# Editing an antibody Fv against the TRAM domain of RimO

The target is the TRAM domain of ribosomal protein uS12 methylthiotransferase RimO from Thermus thermophilus: QRFVGKTLEVLVDELPEPGLAVGRTYRDSPGIDGVVYVETDGTVRVGERIPVRILRADTYDLHGVQA

The starting binder is an antibody Fv with a heavy chain (HC) and a light chain (LC): VH: QVQLLESGGGLVQPGGSLRLSCAASGFTFGDYGMSWVRQAPGKGLEWVSGINDDGGTTYYADSVKGRFTISRDNSKNTLYLQMNSLRAEDTAVYYCARGLRKRRGFAEFYYWGQGTLVTVSS VL: QSVLTQPPSASGTPGQRVTISCSGSSSNIESNEVSWYQQLPGTAPKLLIYKTDFKRSGVPDRFSGSKSGTSASLAISGLQSEDEADYYCSAYDDSLKRTVFGGGTKLTVL

Modelled complex:
């Protein structure tokens, strides 16, 4: 997918567990329900914008690691 | 912490009705789709029904279509399952579940309630 | 019949590697990510693996998930007695427009 290998800014919506953040990019259009799953260093807070290197994409979601 | 607490299970005769509730807390309930998943005694997991974040779209397994109605009240942070025309094969523990995806998260159920037992027996 | 097919049982001795298979189709496992749930007796299922190969926090490194084509696999290396549980695979099915589960595998540690 066109985002794999790129670094996107992700707004953190939720921290379900240490090392995992779930968020959205500015590229998600209104009405799109996809999310970005982010492996983090554990210091991230809800509402923070973090850089994420995208490793994988599926139909609705992106997956990456905190850059 | 996300919490999901089911209630409303019990013993009911075939043809009867029950309404299950799931009280949600620890997250913005109106942002997430929700599901009911059931498990008959000694059997596997079966997805039963799902509802999107605002309640505008509902989904059902074929085994329950026309008999069960999923609904939600976002002002009360509560998910419901109205079960009508109950049959013996509906006997199961019913779980309320939420995924990580907003809106239509009907997979990857990260959060589960403790379940409520429905027994349909003569 | 469950939409996803798992062996009904599996077993191993401590220290062995065990794999649990999950067979599906192009409308589910091939097109969509796979989840695995562990269920201990008398408890709700617990998400173990999501997005095919991501481990939930607290899941030991000996657990891993993968998929190829229409099949997925949960592998447990260095099997331990506490791994004795029921395991379910799951995926979204594009044709049925709903989540489907495997029939479950009862893992026994001998």
């Amino acid at each position: 997918q066109r985002f794999v290998g790129k670094t996107l800014e992700v707004l953190v919506d939720e921290l379900p567990e240490p090392g995992l953040a779930v968020g959205r990019t500015y590229r998600d259009s209104p009405g799109i329900d996809g999310v970005v799953y982010v492996e983090t260093d554990g210091t991230v807070r809800v509402g923070e914008r973090i850089p994420v290197r995208i490793l994988r994409a599926d139909t609705y979601d992106l997956h990456g690691v905190q850059a | 912490q996300v919490q999901l607490l089911e209630s409303g299970g019990g013993l009911v005769q075939p043809g009867g009705s029950l309404r299950l509730s799931c009280a949600a807390s620890g997250f913005t309930f109106g942002d997430y789709g929700m599901s009911w998943v059931r498990q008959a005694p000694g059997k596997g997991l079966e997805w039963v029904s799902g509802i999107n974040d605002d309640g505008g779209t509902t989904y059902y397994a074929d085994s329950v279509k026309g008999r069960f109605t999923i609904s939600r009240d976002n002002s009360k942070n509560t998910l419901y399952l109205q079960m009508n025309s109950l049959r013996a094969e509906d006997t199961a523990v019913y779980y309320c579940a939420r995924g990580l995806r907003k809106r239509r998260g009907f997979a990857e159920f990260y959060y589960w309630g403790q379940g409520t037992l429905v027994t349909v027996s003569s | 019949q469950s939409v996803l097919t798992q062996p009904p049982s599996a077993s191993g001795t401590p220290g062995q590697r065990v794999t649990i298979s999950c067979s599906g189709s192009s409308s589910n496992i091939e097109s969509n990510e796979v989840s695995w749930y562990q269920q201990l007796p008398g408890t709700a299922p617990k998400l173990l693996i999501y997005k095919t190969d991501f481990k939930r926090s607290g899941v030991p490194d000996r657990f891993s998930g993968s998929k190829s084509g229409t099949s997925a696999s949960l592998a447990i290396s260095g099997l331990q007695s506490e791994d004795e549980a029921d395991y379910y695979c799951s995926a979204y099915d594009d044709s049925l427009k709903r989540t489907v589960f495997g029939g479950g595998t009862k893992l026994t540690v001998l």

The site spans strands and loops of the target. The strands present Leu20, Val22, Tyr37 and His63 among charged residues such as Glu14, Glu39 and Arg56. The loops are largely acidic, contributing Glu17, Asp33, Asp58 and Asp61 alongside Pro16, Pro18, Thr59 and Tyr60.

All structures and outcomes here are computed, so each verdict reflects a model's prediction and no laboratory measurement. Numbering runs sequentially along each chain, without an antibody numbering scheme. Binder residues always carry HC or LC, and unprefixed residues belong to the target. Each variant is built on and compared with the reference, the best design so far. That is initially the starting Fv, which the model cannot place reliably on the target.

## 1. LC Glu33→Tyr + LC Asp53→Gln + LC Arg56→His

Three charged residues in CDR-L1 and CDR-L2 give way to largely neutral ones. With the reference unplaced, none has a known partner.

The combination is expected to hurt. Its placement is also uncertain, so contacts cannot explain the result.

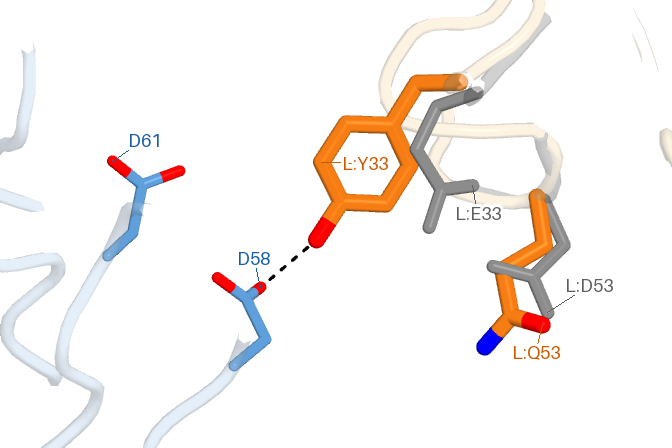
LC Glu33→Tyr and LC Asp53→Gln are shown with target Asp58 and Asp61, the old binder overlaid on the new pose, with old side chains gray, new ones orange and target residues blue. Only one of the repeated predictions is pictured each time, with dashes for its possible hydrogen bonds; the text counts only contacts that most of the models share.

## 2. HC Arg101→Ala + HC Tyr111→Asn + LC Glu33→Leu

Two large CDR-H3 side chains shrink, and a CDR-L1 acid becomes hydrophobic. The original residues have no assignable contacts.

This variant is predicted to be deleterious. No dependable pose emerges, and the cost cannot be traced to one edit.

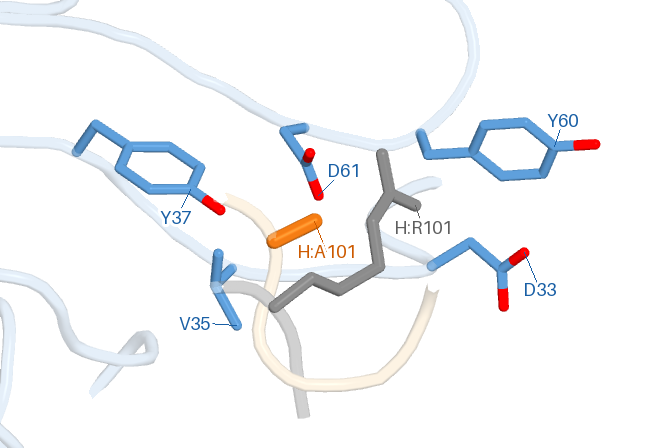
HC Arg101→Ala is shown with target Asp33, Val35, Tyr37, Tyr60 and Asp61.

## 3. LC Lys51→Arg

This CDR-L2 edit keeps the positive charge but spreads it over a flat guanidinium group that can donate more hydrogen bonds. What LC Lys51 touches is unknown.

The edit is predicted to be neutral. It leaves the binding mode unresolved, and the reference stays.

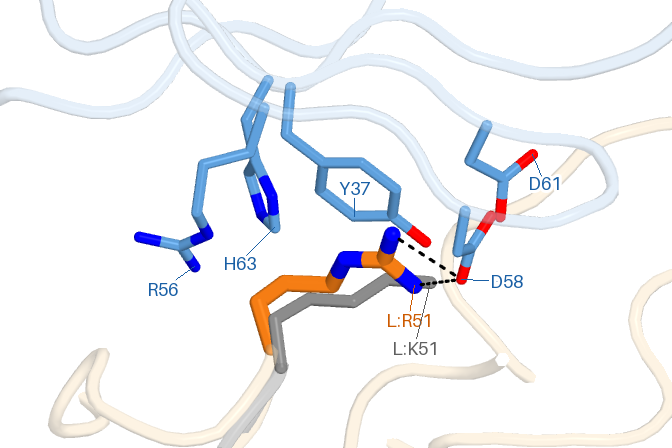
LC Lys51→Arg is shown with target Tyr37, Arg56, Asp58, Asp61 and His63.

## 4. LC Tyr50→Phe + LC Phe54→Lys

A framework tyrosine beside CDR-L2 loses its hydroxyl, while a ring within that loop becomes a flexible cation. Neither aromatic residue has established contacts.

The pair is expected to reduce affinity. The Fv still lacks a trustworthy placement, leaving the cause open.

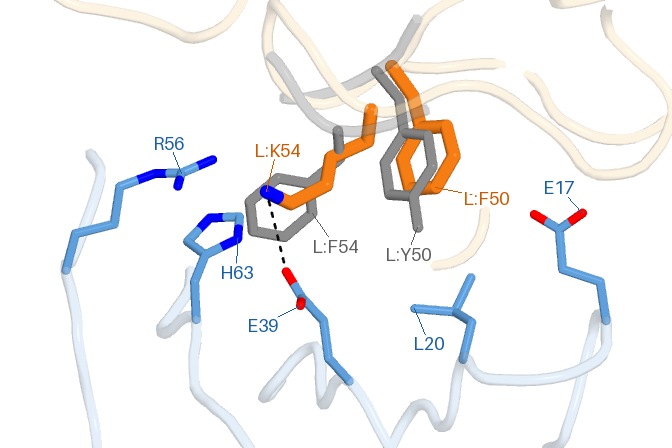
LC Tyr50→Phe and LC Phe54→Lys are shown with target Glu17, Leu20, Glu39, Arg56 and His63.

## 5. HC Arg101→Leu + HC Arg103→Ile + LC Phe54→Asp

Two CDR-H3 arginines turn aliphatic and CDR-L2 gains an acid. The partners of all three original residues are undefined.

Together the edits are predicted to destabilize the complex. A more negative binder may suit this acidic target poorly, but there is no reliable structure to support that guess.

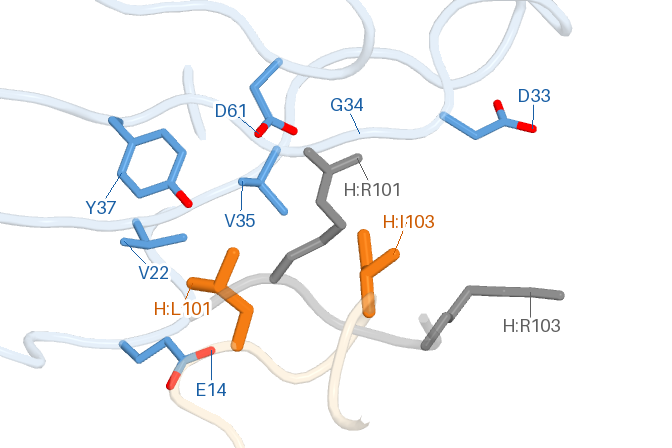
HC Arg101→Leu and HC Arg103→Ile are shown with target Glu14, Val22, Asp33, Val35, Tyr37 and Asp61.

## 6. LC Ser57→Tyr

A small CDR-L2 residue with no known partner becomes a large aromatic one.

Predicted affinity is essentially unchanged. The added bulk does not settle the pose, and the edit is not kept.

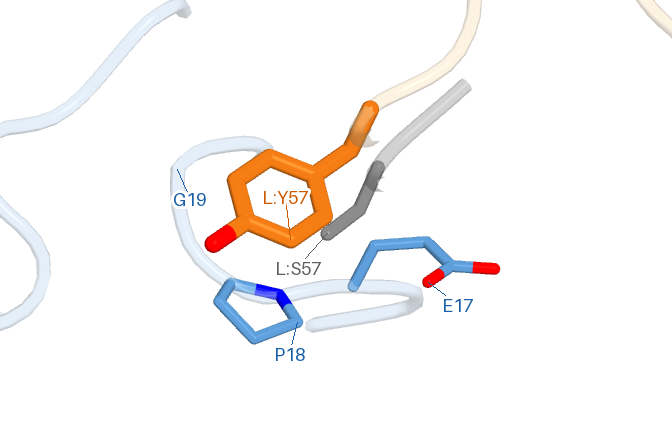
LC Ser57→Tyr is shown with target Glu17, Pro18 and Gly19.

## 7. LC Arg56→Lys + LC Ser57→Glu

One CDR-L2 cation replaces another, and its neighbor becomes acidic. Again, no original contacts can be assigned.

These edits are expected to hurt, for reasons the uncertain pose does not reveal. The starting Fv remains the reference.

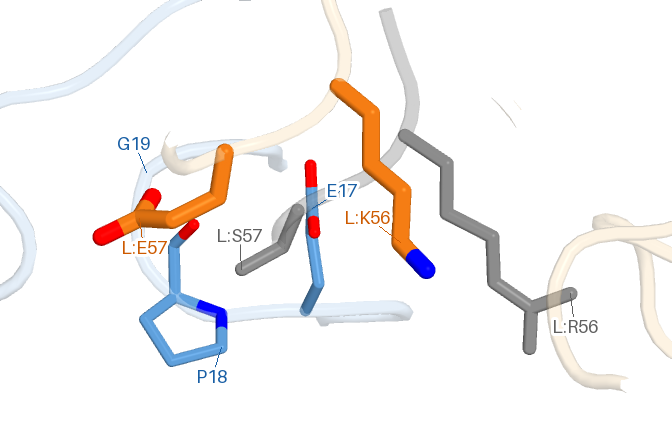
LC Arg56→Lys and LC Ser57→Glu are shown with target Glu17, Pro18 and Gly19.

## 8. HC Gly105→Arg + LC Lys51→Arg

A CDR-H3 glycine gains a long, positive side chain, paired with the edit from variant 3. Neither original residue has a defined place on the target.

This pair is predicted to stabilize the complex and becomes the reference. The model now places the Fv with confidence. HC Arg105 forms salt bridges with Asp33 and Asp61 and rests against Tyr60. LC Arg51 pairs with Asp58 and Asp61, lies against Tyr37 and makes a backbone hydrogen bond with Arg56.

The two arginines probably anchor both chains to one acidic patch. Since LC Lys51→Arg alone is neutral, the gain needs HC Gly105→Arg, though whether that edit would suffice is untested.

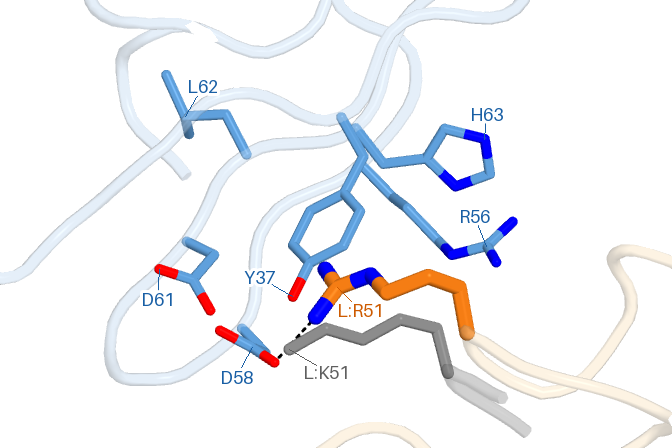
LC Lys51→Arg is shown with target Tyr37, Arg56, Asp58, Asp61 and His63.

## 9. LC Glu33→Asn + LC Phe54→His + LC Asp94→Asn

LC Glu33 forms a salt bridge with Arg56 and a backbone hydrogen bond with Asp58, despite sitting near that residue's like charge. LC Phe54 contacts Glu39 and His63. In CDR-L3, LC Asp94 leans against Tyr60 and hydrogen-bonds to it.

The variant is expected to reduce affinity sharply, and the pose becomes uncertain again. Losing the charge pair with Arg56 may outweigh any relief of repulsion near Asp58, although the other two edits could be responsible.

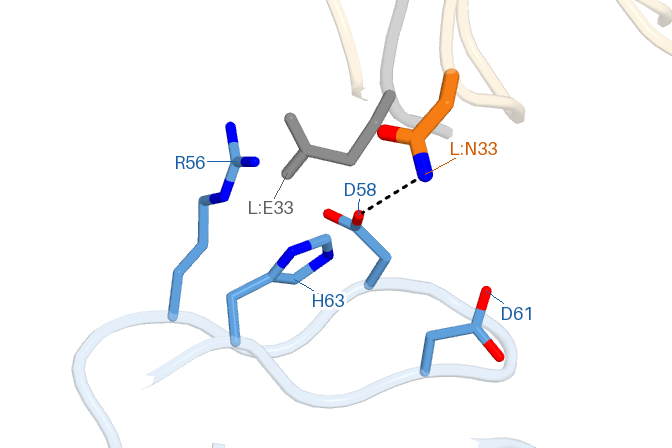
LC Glu33→Asn is shown with target Arg56, Asp58, Asp61 and His63.

## 10. LC Arg56→Thr

LC Arg56 lies along Glu17 and forms a salt bridge with it. Threonine is short, branched and uncharged.

This single edit is predicted to be strongly deleterious, and the model can no longer place the Fv reliably. Threonine offers neither the reach nor the charge to pair with Glu17, which likely matters at this stage of the design.

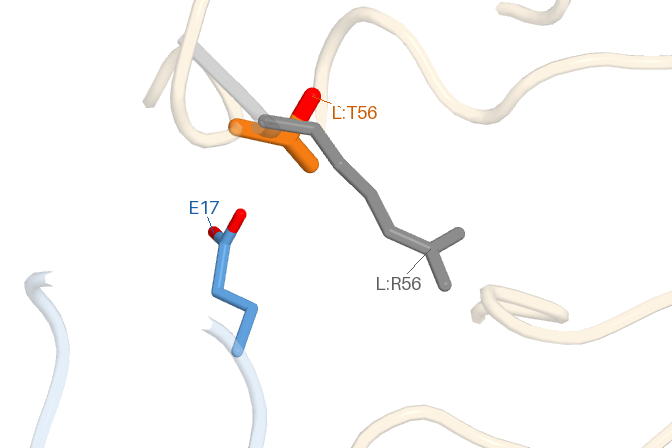
LC Arg56→Thr is shown with target Glu17.

## 11. HC Tyr110→Leu + LC Tyr50→Thr + LC Arg56→Tyr

HC Tyr110 covers Pro16 and Leu20. LC Tyr50 also contacts Leu20 and hydrogen-bonds to Glu17, the salt-bridge partner of LC Arg56.

The trio is expected to hurt badly, leaving no dependable pose. Both light-chain edits remove polar links to Glu17, a plausible cause. Because replacing LC Arg56 alone is costly in variant 10, this result says little about the other two edits.

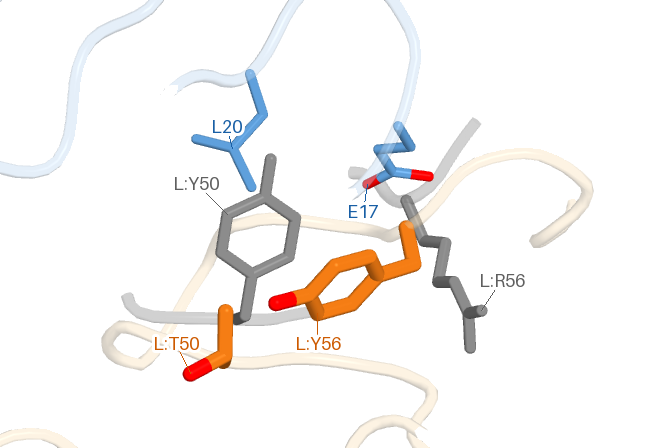
LC Tyr50→Thr and LC Arg56→Tyr are shown with target Glu17 and Leu20.

## 12. HC Arg101→Val

HC Arg101 sits against Glu14, makes a backbone hydrogen bond with it and also bonds to the backbone of Asp13. Despite these acidic neighbors, it forms no salt bridge.

Valine is expected to enhance affinity, and this variant becomes the reference. CDR-H3 rearranges: HC Val101 takes over the contacts with Val22 and Tyr37 from HC Leu100, while HC Lys102 picks up the backbone bond with Glu14. HC Tyr110 gains a hydrogen bond to Glu17, and HC Arg103 loses its salt bridge with Asp61.

A compact, branched side chain probably fits this nonpolar strand surface well. Alanine and leucine appear here only alongside other edits in the unplaced Fv, so they offer no clean comparison.

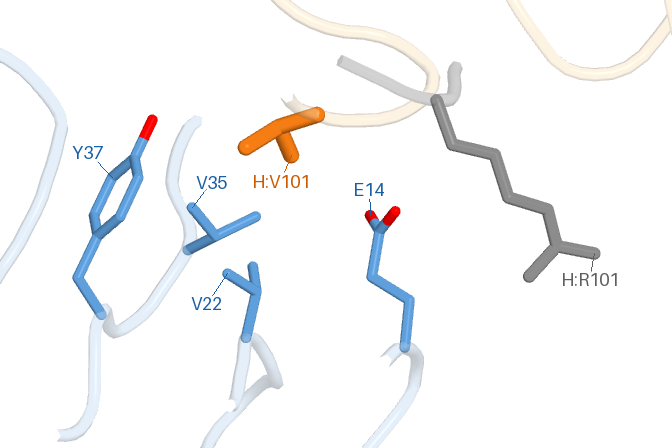
HC Arg101→Val is shown with target Glu14, Val22, Val35 and Tyr37, the old binder overlaid on the new pose.

## 13. HC Arg103→Tyr + HC Arg104→Lys + LC Phe54→Met + LC Ser57→Asp

HC Arg103 lies near the like-charged Arg24, and HC Arg104 forms a salt bridge with Asp61. LC Phe54 rests on Leu20 and Glu39, while LC Ser57 makes a backbone hydrogen bond with Glu17.

The set is predicted to be beneficial, and all four edits carry forward. HC Tyr103 only grazes Ile32, and HC Lys104 has no lasting partner. LC Met54 keeps the old contacts and adds His63. LC Asp57 retains the backbone bond and meets Pro18, but brings a negative charge near Glu17. LC Arg51 also loses its pairing with Asp61.

Less repulsion at Arg24 and a more adaptable side chain at LC 54 may outweigh those costs, though no edit is isolated.

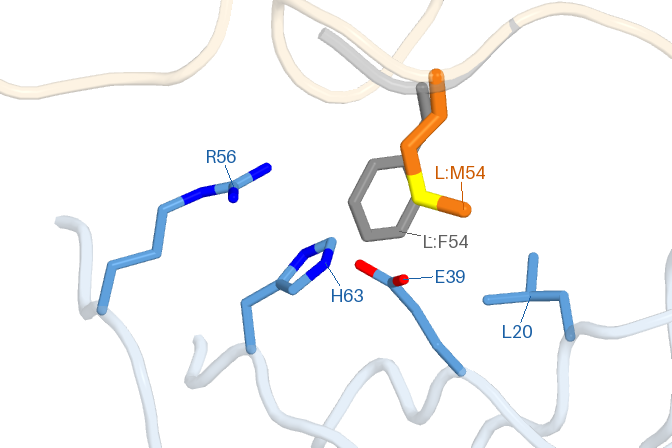
LC Phe54→Met is shown with target Leu20, Glu39, Arg56 and His63.

## 14. HC Arg105→Tyr + LC Tyr50→Leu + LC Arg51→Tyr

In this reference, HC Arg105 lies against Tyr60, and LC Tyr50 against Glu17 and Leu20. LC Arg51 contacts Tyr37 and His63, hydrogen-bonds to His63, makes a backbone bond with Arg56 and pairs with Asp58.

These edits are predicted to destabilize the complex severely. HC Tyr105 finds no consistent partner, and LC Leu50 merely brushes Leu20 and Tyr37. LC Tyr51 preserves much of the packing and bonds to the backbone of Asp61, but cannot form the salt bridge. HC Val101 loses Tyr37 as neighboring contacts shift.

Removing two cations beside the acidic loops is a likely cause, possibly compounded by the smaller residue at LC 50.

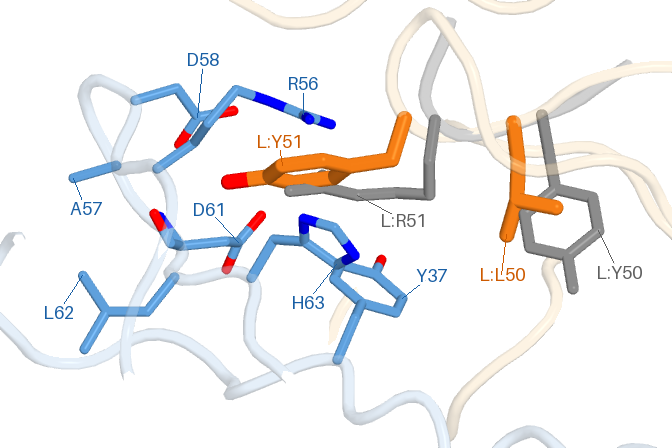
LC Tyr50→Leu and LC Arg51→Tyr are shown with target Tyr37, Arg56, Asp58, Asp61 and His63.

## 15. HC Asn52→Ser + HC Glu108→Ile + HC Tyr110→Leu

HC Asn52, in CDR-H2, has no persistent target contact. In CDR-H3, HC Glu108 touches and hydrogen-bonds to Tyr37, and HC Tyr110 does the same with Glu17.

The combination is expected to help and becomes the reference. HC Ile108 stays against Tyr37, HC Leu110 scarcely reaches Glu17, and HC Ser52 remains unengaged. HC Arg105 gains a hydrogen bond to the backbone of Asp33, and LC Asp57 no longer crowds the charge of Glu17.

Two hydrogen bonds disappear, but exchanging an acid for a hydrophobic residue may suit both the Tyr37 ring and its negative surroundings. The three edits share the credit.

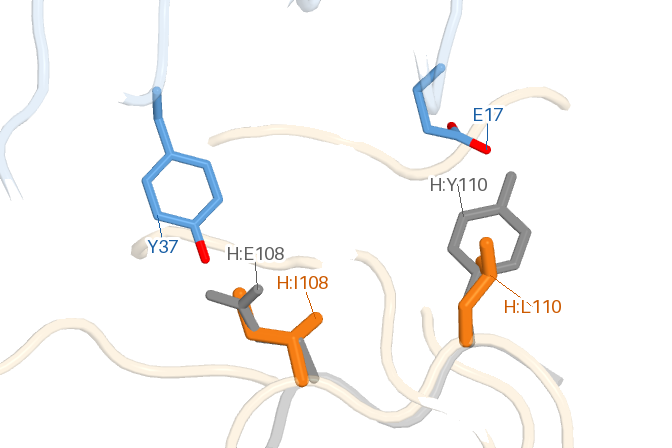
HC Glu108→Ile and HC Tyr110→Leu are shown with target Glu17 and Tyr37.

## 16. HC Arg105→His + LC Ser31→Asn + LC Arg51→Met + LC Arg56→Lys

HC Arg105 now pairs with Asp33 and Asp61, and LC Arg51 holds Asp58, Tyr37, His63 and Arg56 as before. LC Ser31 skims Ala57, Asp58 and Thr59. LC Arg56 has only slight contact with Glu17 in this reference.

A large drop in affinity is predicted, so the reference stands. HC His105 disengages. LC Met51 keeps the packing and backbone bond but loses the Asp58 salt bridge and the His63 hydrogen bond. LC Asn31 remains peripheral, and LC Met54 loses Leu20.

LC Lys56 gains a salt bridge with Glu17 and LC Tyr92 a hydrogen bond to Tyr60, apparently too little to compensate. As in variant 14, the arginines at HC 105 and LC 51 leave together, so their likely contributions cannot be separated.

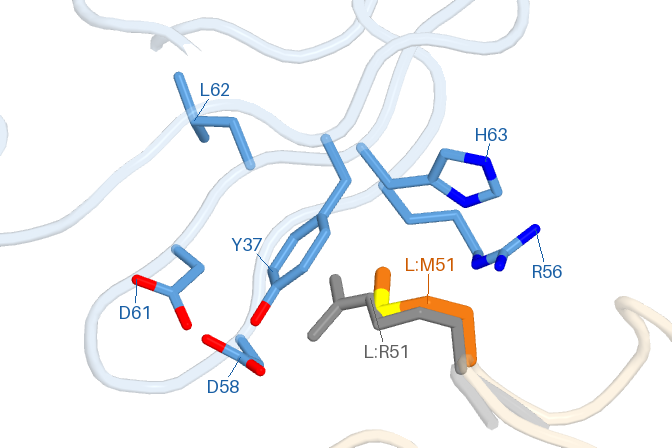
LC Arg51→Met is shown with target Tyr37, Arg56, Asp58, Asp61 and His63.

## The resulting design

Variant 15 is the best overall and includes the edits from variants 8, 12 and 13. It has a confidently modelled interface and is predicted to bind far better than the starting Fv.

Its sequence is: VH: QVQLLESGGGLVQPGGSLRLSCAASGFTFGDYGMSWVRQAPGKGLEWVSGISDDGGTTYYADSVKGRFTISRDNSKNTLYLQMNSLRAEDTAVYYCARGLVKYKRFAIFLYWGQGTLVTVSS VL: QSVLTQPPSASGTPGQRVTISCSGSSSNIESNEVSWYQQLPGTAPKLLIYRTDMKRDGVPDRFSGSKSGTSASLAISGLQSEDEADYYCSAYDDSLKRTVFGGGTKLTVL

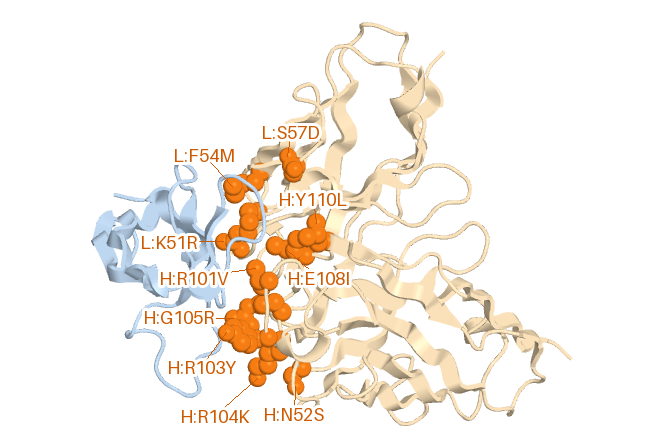
The whole complex is shown with the target in pale blue, the binder in pale orange and side chains that differ from the start as orange spheres.

## What this target wants from a binder

The predictions favor long, positive side chains at the acidic loops: HC Arg105 for Asp33 and Asp61, and LC Arg51 for Asp58. Acids belong opposite target Arg56, where LC Glu33 and LC Asp53 form salt bridges.

On the strands, they favor hydrophobic side chains. HC Val101 against Val22 and Tyr37 has the most direct support. HC Ile108 on Tyr37 and LC Met54 across Leu20, Glu39 and His63 come from combined edits.

Around this core, LC Tyr50 covers Glu17 and Leu20, and HC Leu100 meets Pro16. HC Lys102 and LC Asp57 make backbone bonds with Glu14 and Glu17, respectively. LC Asn32 and LC Asp94 hydrogen-bond to Thr59, and LC Tyr92 rests against Tyr60.

The predictions argue against replacing both anchoring arginines with neutral residues, even when much of the packing survives. They also disfavor threonine at LC 56, at least while that position pairs with Glu17. Every variant that changes LC Glu33 or LC Tyr50 fares worse, though always with other edits present. Overall, they favor positive charge where it can pair with a target acid, and nonpolar side chains over Val22 and Tyr37.